The target is UPF0102 protein RBG1_1C00001G0953, from a candidate division Zixibacteria bacterium.

Target sequence: MISKTKLGNKGEKLAADFLKNSGMQILDKNFRYGHKEIDIIAKDKDTIVFVEVRARKSTKFGSAEESVTSRKQKLLIEAANFFISKNQLDCEGFRFDVVAIDMKAGPKILHIKNAFTA

Starting nanobody, numbered sequentially along the chain: QVQLVETGGGLVQTGGSLRLSCKASGRTYSIVYMGWFRQAPGKERDFVAKILWYSGSTTYADSVKGRFTISRDNASNMVYLLMNNLKPEDTAVYYCAAGVFGGTGTTRPSSYAYWGQGTQVTVSS

This is the structural model for those sequences.
Amino acid sequence: MISKTKLGNKGEKLAADFLKNSGMQILDKNFRYGHKEIDIIAKDKDTIVFVEVRARKSTKFGSAEESVTSRKQKLLIEAANFFISKNQLDCEGFRFDVVAIDMKAGPKILHIKNAFTA
Amino acid sequence: QVQLVETGGGLVQTGGSLRLSCKASGRTYSIVYMGWFRQAPGKERDFVAKILWYSGSTTYADSVKGRFTISRDNASNMVYLLMNNLKPEDTAVYYCAAGVFGGTGTTRPSSYAYWGQGTQVTVSS
Repeated sequence: MISKTKLGNKGEKLAADFLKNSGMQILDKNFRYGHKEIDIIAKDKDTIVFVEVRARKSTKFGSAEESVTSRKQKLLIEAANFFISKNQLDCEGFRFDVVAIDMKAGPKILHIKNAFTA
Repeated sequence: QVQLVETGGGLVQTGGSLRLSCKASGRTYSIVYMGWFRQAPGKERDFVAKILWYSGSTTYADSVKGRFTISRDNASNMVYLLMNNLKPEDTAVYYCAAGVFGGTGTTRPSSYAYWGQGTQVTVSS
């Protein structure tokens, strides 16, 4: 039986591997700023991508179910901007993605690019 | 929303200097980068300079490197463009623009969600 911590860690590894296999470079994982965390930070060509990973065992699985609330968006923006302030990034853009993983379906991955914008 | 207002345009002689200002207001927490663009009559809107809002990292078009300086003051939500050694080919309407998450190609107008009204800069011989 997999604990929630082990399920989350397994989900994040699957997401990182998926992103690598799609051609992205992983820059950081589990970046923390205060009580805020960005699960994966990656580079997709010239774009820095901040990734929210959602690993679950659920029959409801799709783009509408994986929307990011306005409150969460603001928190993610604040954490992302802190990362940007601390790093000299060679890039032409910034975006937020969601990688949702249905662990029950063995596993099935949904990658939502630009999951939210300003 | 974000609102942008430019000031500081005008008429200046070749070799002169001008400083443009851009005030951002509204939901300014969503700004990731700010840019200046310019549009001469009959031409497309061209990239001039950008600054990453939080890191201060800058990028310039080749035609203005060494002559123009972009800077920002996060406390006052201001972005500036100091233009030195001005030439007649710098004559254009100058636009301040704000970029948010989701854009790519930050030297392209399409990567900027919010725009000012523009301010005319005219460089005479």

Structures and binding effects alike were computed, with each variant judged in silico from its modelled interface; nothing was measured.

### G to F at position 99

G to F at position 99, in CDR3, appears to improve predicted binding to the target. In the starting design, G99 has no steady contact with the target. F99 comes loosely alongside the target's E92, G93 and F94. The surroundings shift too: the binder's L52 moves from F94 to I84, S55 now touches S85, Y54 lets go of S85, and T106 loses a backbone-to-backbone hydrogen bond with E92. The gain may come from the added aromatic surface near F94, though the contact is light. F99 is carried forward in the current lead.

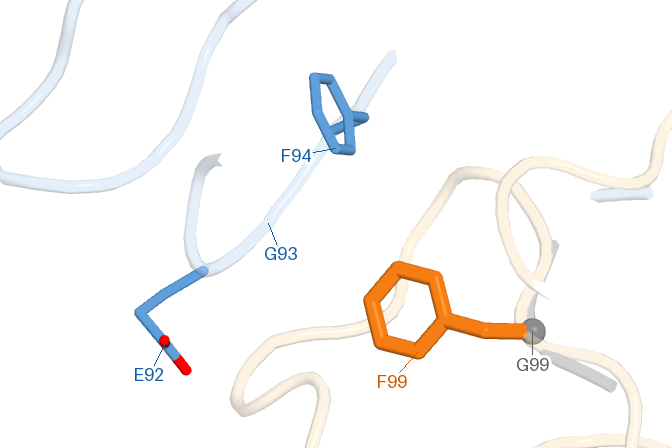
G to F at position 99, with the old side chain in gray, the new one in orange and the target's E92, G93 and F94 in blue. Each close-up shows one of several predicted models, with close polar atoms joined by dashes; a bond that most other predictions lack is treated as absent in the text.

### S to Y at position 30 and Y to L at position 54

This variant pairs S to Y at position 30, in CDR1, with Y to L at position 54, in CDR2. If I had to sum up the pair in a word, it'd be worse, as a prediction against the current lead. S30 sits against the target's A118; Y30 keeps that contact and adds I77. Y54 rests on N81, and L54 covers both N81 and S85. On paper, contacts are gained at both positions, so they don't explain the loss, and the pair can't show which substitution is responsible. The lead keeps S30 and Y54.

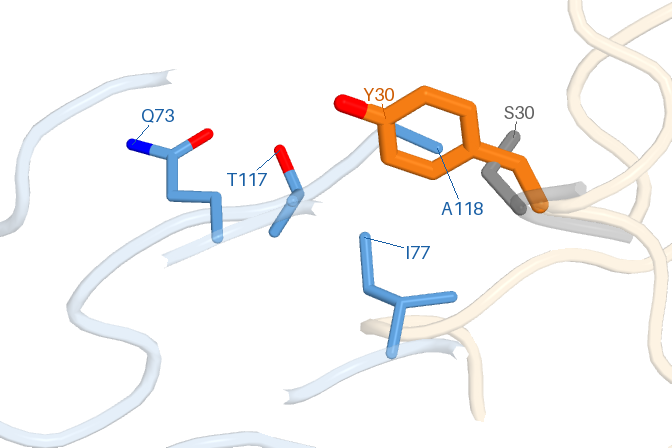
S to Y at position 30, shown with the target's Q73, I77, T117 and A118.

### G to V at position 105

For the binder carrying G to V at position 105, in CDR3, the predicted association with the target is disfavored relative to the current lead. G105 makes a backbone-to-backbone hydrogen bond with the target's E92, and V105 makes the same one. The visible contact therefore survives, and the cost must lie elsewhere. One plausible reason is that valine's bulky side chain restricts a stretch of loop where glycine is freer to bend. G105 stays.

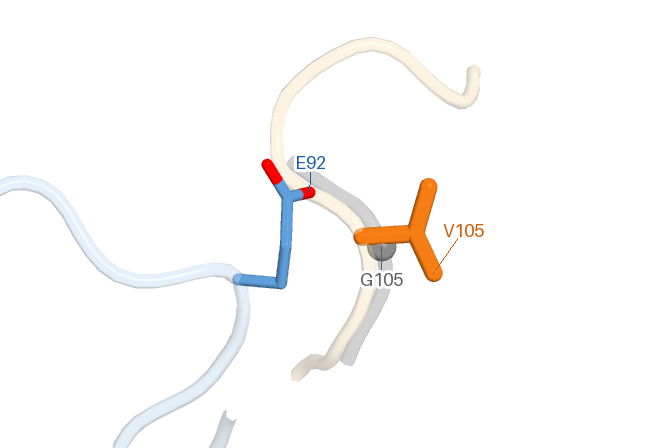
G to V at position 105, shown beside the target's E92.

### T to L at position 104

The variant with T to L at position 104, in CDR3, set against the current lead, is predicted to be an equivalent binder of the target. T104 lies loosely near the target's T47, E92 and G93, while L104 settles more firmly against E92. That closer contact may be worth little because leucine is greasy and E92 is charged. The lead is unchanged.

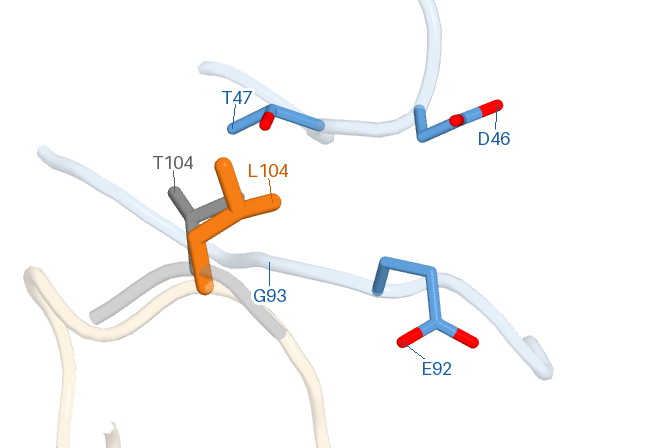
T to L at position 104, shown with the target's D46, T47, E92 and G93.

### F to T at position 101

F to T at position 101, in CDR3, appears to impair predicted binding to the target, and by a large margin. F101 is in contact with a broad set of target residues: F50, I77, A80, N81, I84, F94 and F96. T101 keeps only F96. Some contacts appear elsewhere: the side chain of Y33 hydrogen-bonds to the backbone of L89, F99 rests on F94, and G103 pairs with F94 backbone to backbone. They don't make up the difference. Threonine is probably too small to fill the greasy space that phenylalanine occupies. F101 is retained.

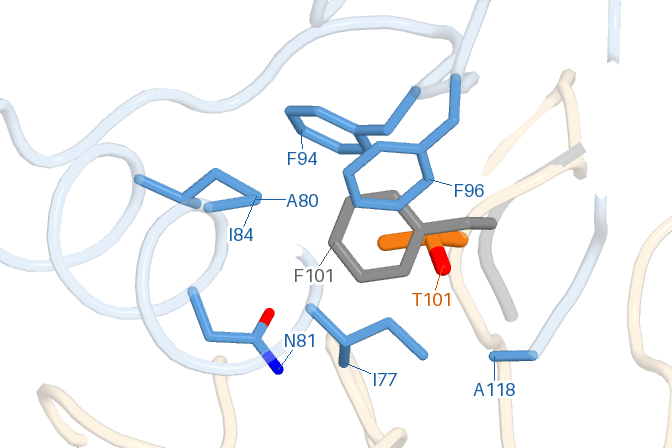
F to T at position 101, shown with the target's I77, A80, N81, I84, F94, F96 and A118.

### S to G at position 111

If I had to sum up S to G at position 111, in CDR3, in a word, it'd be better, again as a prediction. Neither S111 nor G111 has any steady contact with the target, so the interface offers no direct explanation. An effect on the shape of the loop is possible, but the contacts can't confirm it. G111 joins F99 in the current lead.

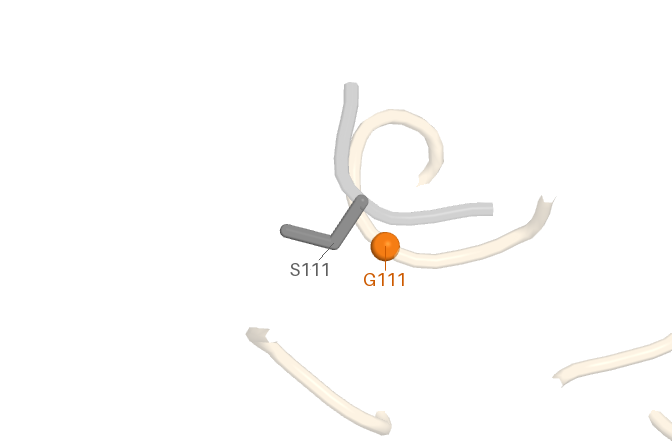
S to G at position 111, where no target residue is close enough to be drawn.

### V to L at position 32 and S to T at position 55

This variant combines V to L at position 32, in CDR1, with S to T at position 55, in CDR2. For the binder carrying both, the predicted association with the target is disfavored relative to the current lead. V32 sits on the target's F94; L32 keeps that contact and reaches I84 as well. S55 and T55 both touch S85. Nothing is visibly lost at either position, so the contacts leave the result unexplained, and the two substitutions can't be separated. The lead keeps V32 and S55.

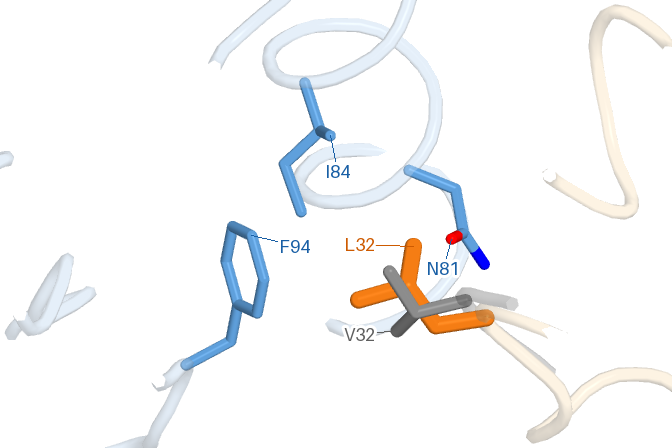
V to L at position 32, shown with the target's N81, I84 and F94.

### G to R at position 103

The variant with G to R at position 103, in CDR3, set against the current lead, is predicted to be an equivalent binder of the target. Both G103 and R103 lie only loosely near the target's E92, G93 and F94. Arginine's positive charge might be expected to suit the negative charge of E92, but the model shows no firm contact between them. The lead keeps G103.

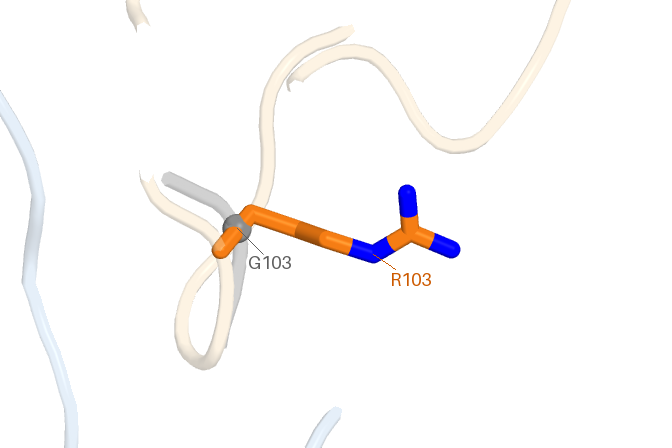
G to R at position 103, where no target residue is close enough to be drawn.

### R to K at position 27

R to K at position 27, in CDR1, appears to have no effect on predicted binding to the target. R27 lingers at the edge of the interface, near the target's Q73, I77, T117 and A118, and K27 has no steady contact at all. The positive charge is kept, and the contacts given up were slight to begin with, which probably explains the small consequence. R27 stays in the lead.

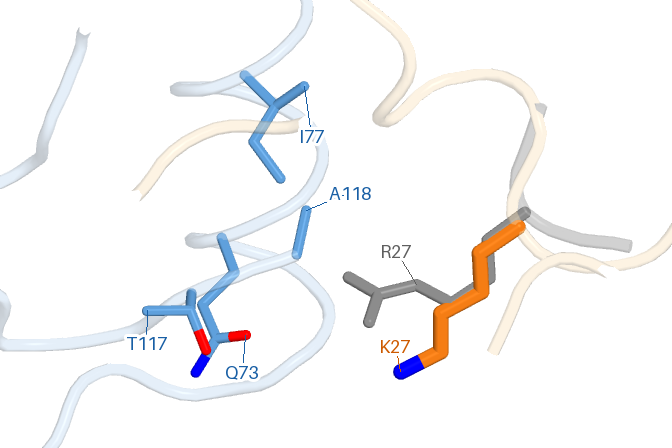
R to K at position 27, shown with the target's Q73, I77, T117 and A118.

### F to E at position 101 and G to S at position 102

Here F to E at position 101 is joined by G to S at position 102, both in CDR3. If I had to sum up the pair in a word, it'd be worse, and the predicted drop is large. In the lead, F101 covers the target's F50, I77, A80, N81, I84, F94, F96 and A118, and also pairs with A118 backbone to backbone. G102 does the same with F94. For E101 and S102, the model can't settle on a reliable placement, so their contacts can't be read. A negative charge is likely to be a poor match for such a greasy surface, but the share of the loss due to S102 is unknown. The lead stands.

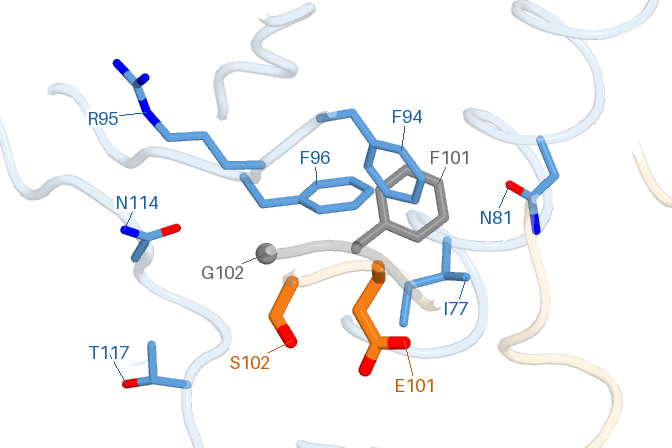
F to E at position 101 and G to S at position 102, shown with the target's I77, N81, F94, R95, F96, N114 and T117.

### Y to M at position 33 and G to L at position 102

This variant carries Y to M at position 33, in CDR1, and G to L at position 102, in CDR3. For the binder with both, the predicted association with the target is strongly disfavored relative to the current lead. The side chain of Y33 hydrogen-bonds to the backbone of the target's L89, and G102 pairs with F94 backbone to backbone. Neither M33 nor L102 is placed with confidence. Methionine can't replace tyrosine's hydroxyl, which may account for part of the loss, but the two effects remain tangled. Y33 and G102 stay.

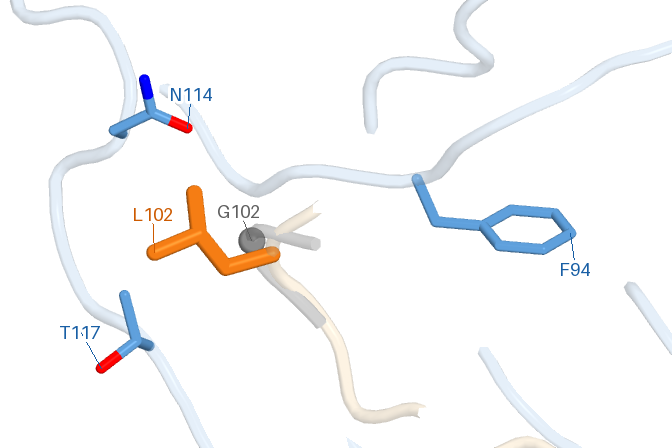
G to L at position 102, shown with the target's F94, N114 and T117.

### S to N at position 57

The variant with S to N at position 57, in CDR2, set against the current lead, is predicted to be an equivalent binder of the target. S57 has no steady contact with the target, and the longer N57 only comes near Q88. Both side chains are polar, and a loose approach of this kind probably adds little. S57 is kept.

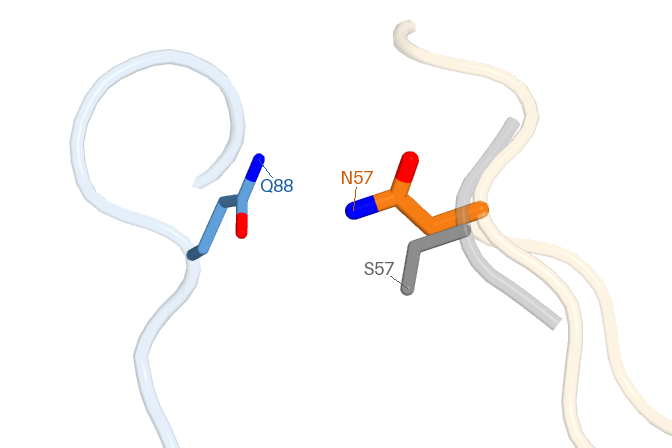
S to N at position 57, shown with the target's Q88.

### L to N at position 52 and F to Y at position 101

This variant joins L to N at position 52, in CDR2, with F to Y at position 101, in CDR3. Together they appear to improve predicted binding to the target. L52 rests on the target's I84; N52 gives that up, and its side chain hydrogen-bonds to D90 and to the backbone of L89. Y101 still covers F50, I77, A80, I84, F94 and F96, keeps the backbone pairing with A118, and adds side-chain hydrogen bonds to N81, including one to its backbone. Y33 also gains hydrogen bonds to D90 and to the backbone of C91, along with contact on F94. The likely benefit is added polar bonding with little loss of greasy contact, though the pair doesn't divide the credit. N52 and Y101 enter the current lead, alongside F99 and G111.

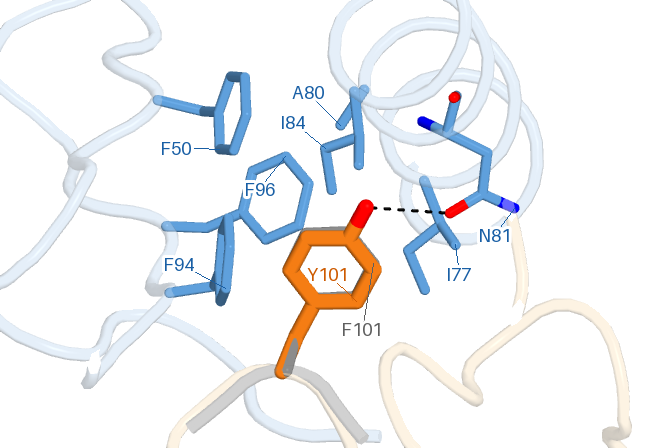
F to Y at position 101, shown with the target's F50, I77, A80, N81, I84, F94 and F96.

### Y to I at position 54

If I had to sum up Y to I at position 54, in CDR2, in a word, it'd be neutral, by prediction. Y54 hydrogen-bonds to the target's N81 and lies against N81 and S85. I54 loses the hydrogen bond, keeps both contacts and adds I84. The extra greasy contact may offset the lost polar one. The lead keeps Y54.

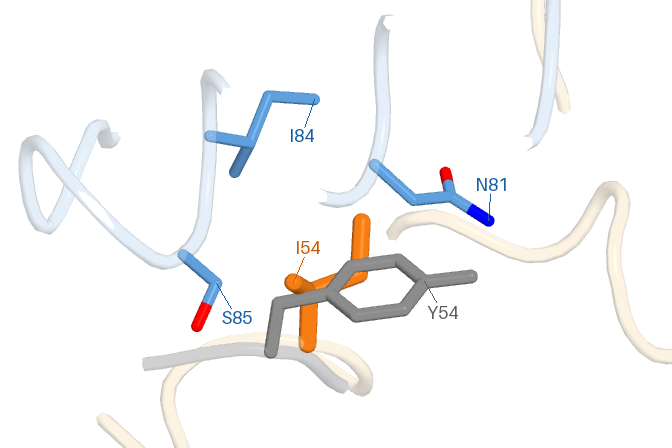
Y to I at position 54, shown with the target's N81, I84 and S85.

### Y to F at position 101

For the binder carrying Y to F at position 101, the predicted association with the target is disfavored relative to the current lead. This substitution removes only the hydroxyl, with N52 still in place. F101 holds the greasy contacts and regains one with N81, but both side-chain hydrogen bonds to N81 go, as does the backbone pairing with A118. Elsewhere, Y33 loses its bonds to D90 and to the backbone of C91, and N52 its bond to the backbone of L89. New contacts from I31 to N81, F99 to F94 and T104 to E92 don't compensate. The hydroxyl appears to be useful here, so Y101 stays.

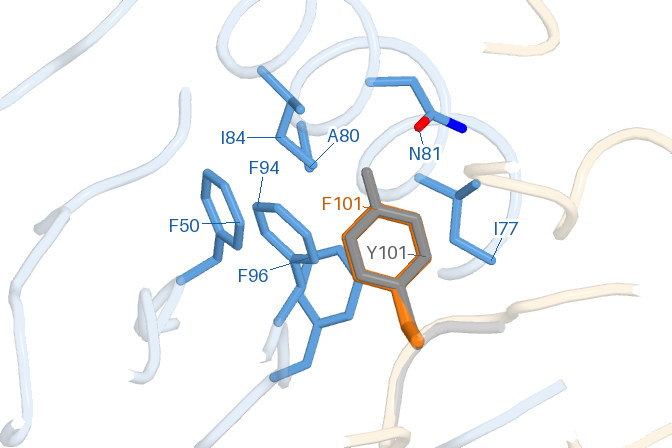
Y to F at position 101, shown with the target's F50, I77, A80, N81, I84, F94 and F96.

### Y to N at position 29 and S to Q at position 30

This variant pairs Y to N at position 29 with S to Q at position 30, both in CDR1. Set against the current lead, it is predicted to be an equivalent binder of the target. Y29 touches the target's K74 and I77, and its backbone hydrogen-bonds to N81. N29 loses only K74. Q30 keeps S30's contact with A118. Y101 does lose its contact with I77 and its backbone pairing with A118, yet the prediction barely moves, and the contacts don't say why. The lead is unchanged.

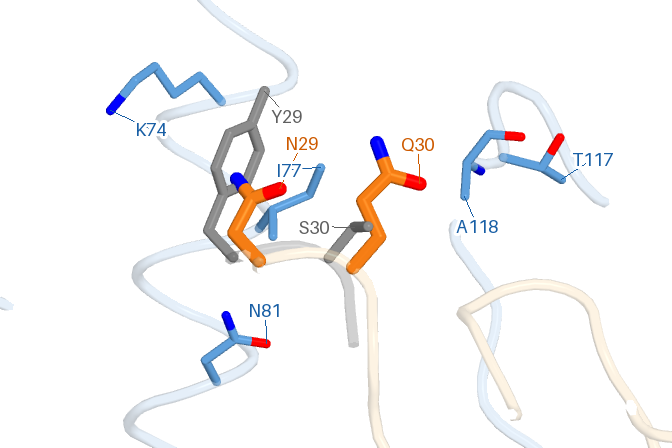
Y to N at position 29 and S to Q at position 30, shown with the target's K74, I77, N81, T117 and A118.

### Y to N at position 54

Y to N at position 54 appears to have no effect on predicted binding to the target. N54 retains the side-chain hydrogen bond to the target's N81 and the contacts with N81 and S85, and its backbone gains a hydrogen bond to S85. Asparagine is smaller but still polar, which probably lets it stand in for tyrosine here. Y54 stays.

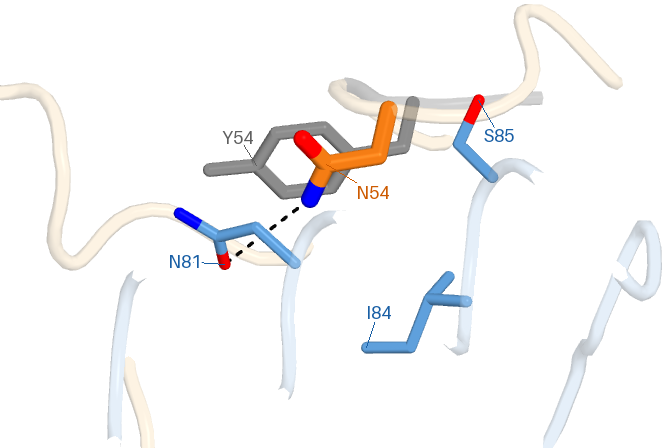
Y to N at position 54, shown with the target's N81, I84 and S85.

### The overall best design

The best design carries F99, G111, N52 and Y101, and is predicted to bind far better than the starting nanobody.

Final sequence: QVQLVETGGGLVQTGGSLRLSCKASGRTYSIVYMGWFRQAPGKERDFVAKINWYSGSTTYADSVKGRFTISRDNASNMVYLLMNNLKPEDTAVYYCAAFVYGGTGTTRPSGYAYWGQGTQVTVSS

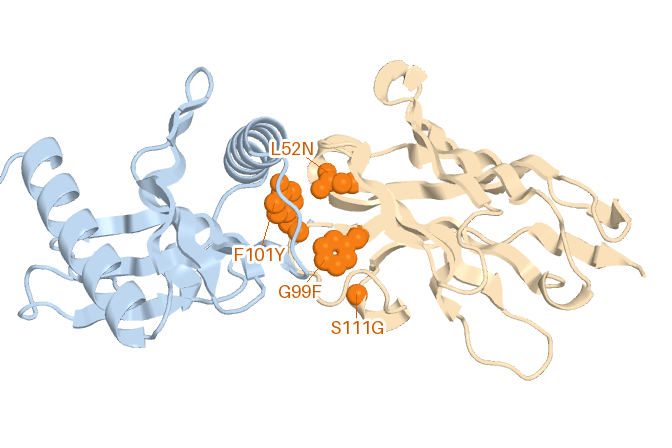
The whole final complex, with the target in pale blue, the binder in pale orange and the side chains that differ from the start as orange spheres.

### What this target wants from a binder

The predictions favor a large aromatic side chain at position 101, set against the target's F50, I77, A80, I84, F94 and F96. Tyrosine is preferred over phenylalanine when N52 is present, apparently because it can also hydrogen-bond to N81. Threonine fares far worse, and so does glutamate, though glutamate was tried only alongside a change at 102.

Around that center, polar side chains suit the target's L89 to C91 stretch. N52 and Y33 both bond there in the best design, but N52 arrived together with Y101, so its own contribution is unproven. Glycine looks safest at 102 and 105. Valine at 105 is predicted to hurt on its own, while both changes at 102 came with a partner. F99 and G111 each help in the predictions, the latter for no visible reason.

Position 54 is tolerant: isoleucine and asparagine each match tyrosine, and leucine was tried only in a losing pair. Positions 27, 57, 103 and 104 each accepted the one change tried, with little effect. Extra contacts alone are a poor guide, since the pairs at 30 with 54 and at 32 with 55 kept or added contacts and still came out worse. The predictions favor keeping the aromatic center and its polar rim, and avoiding small or charged side chains at 101 and bulk at 105.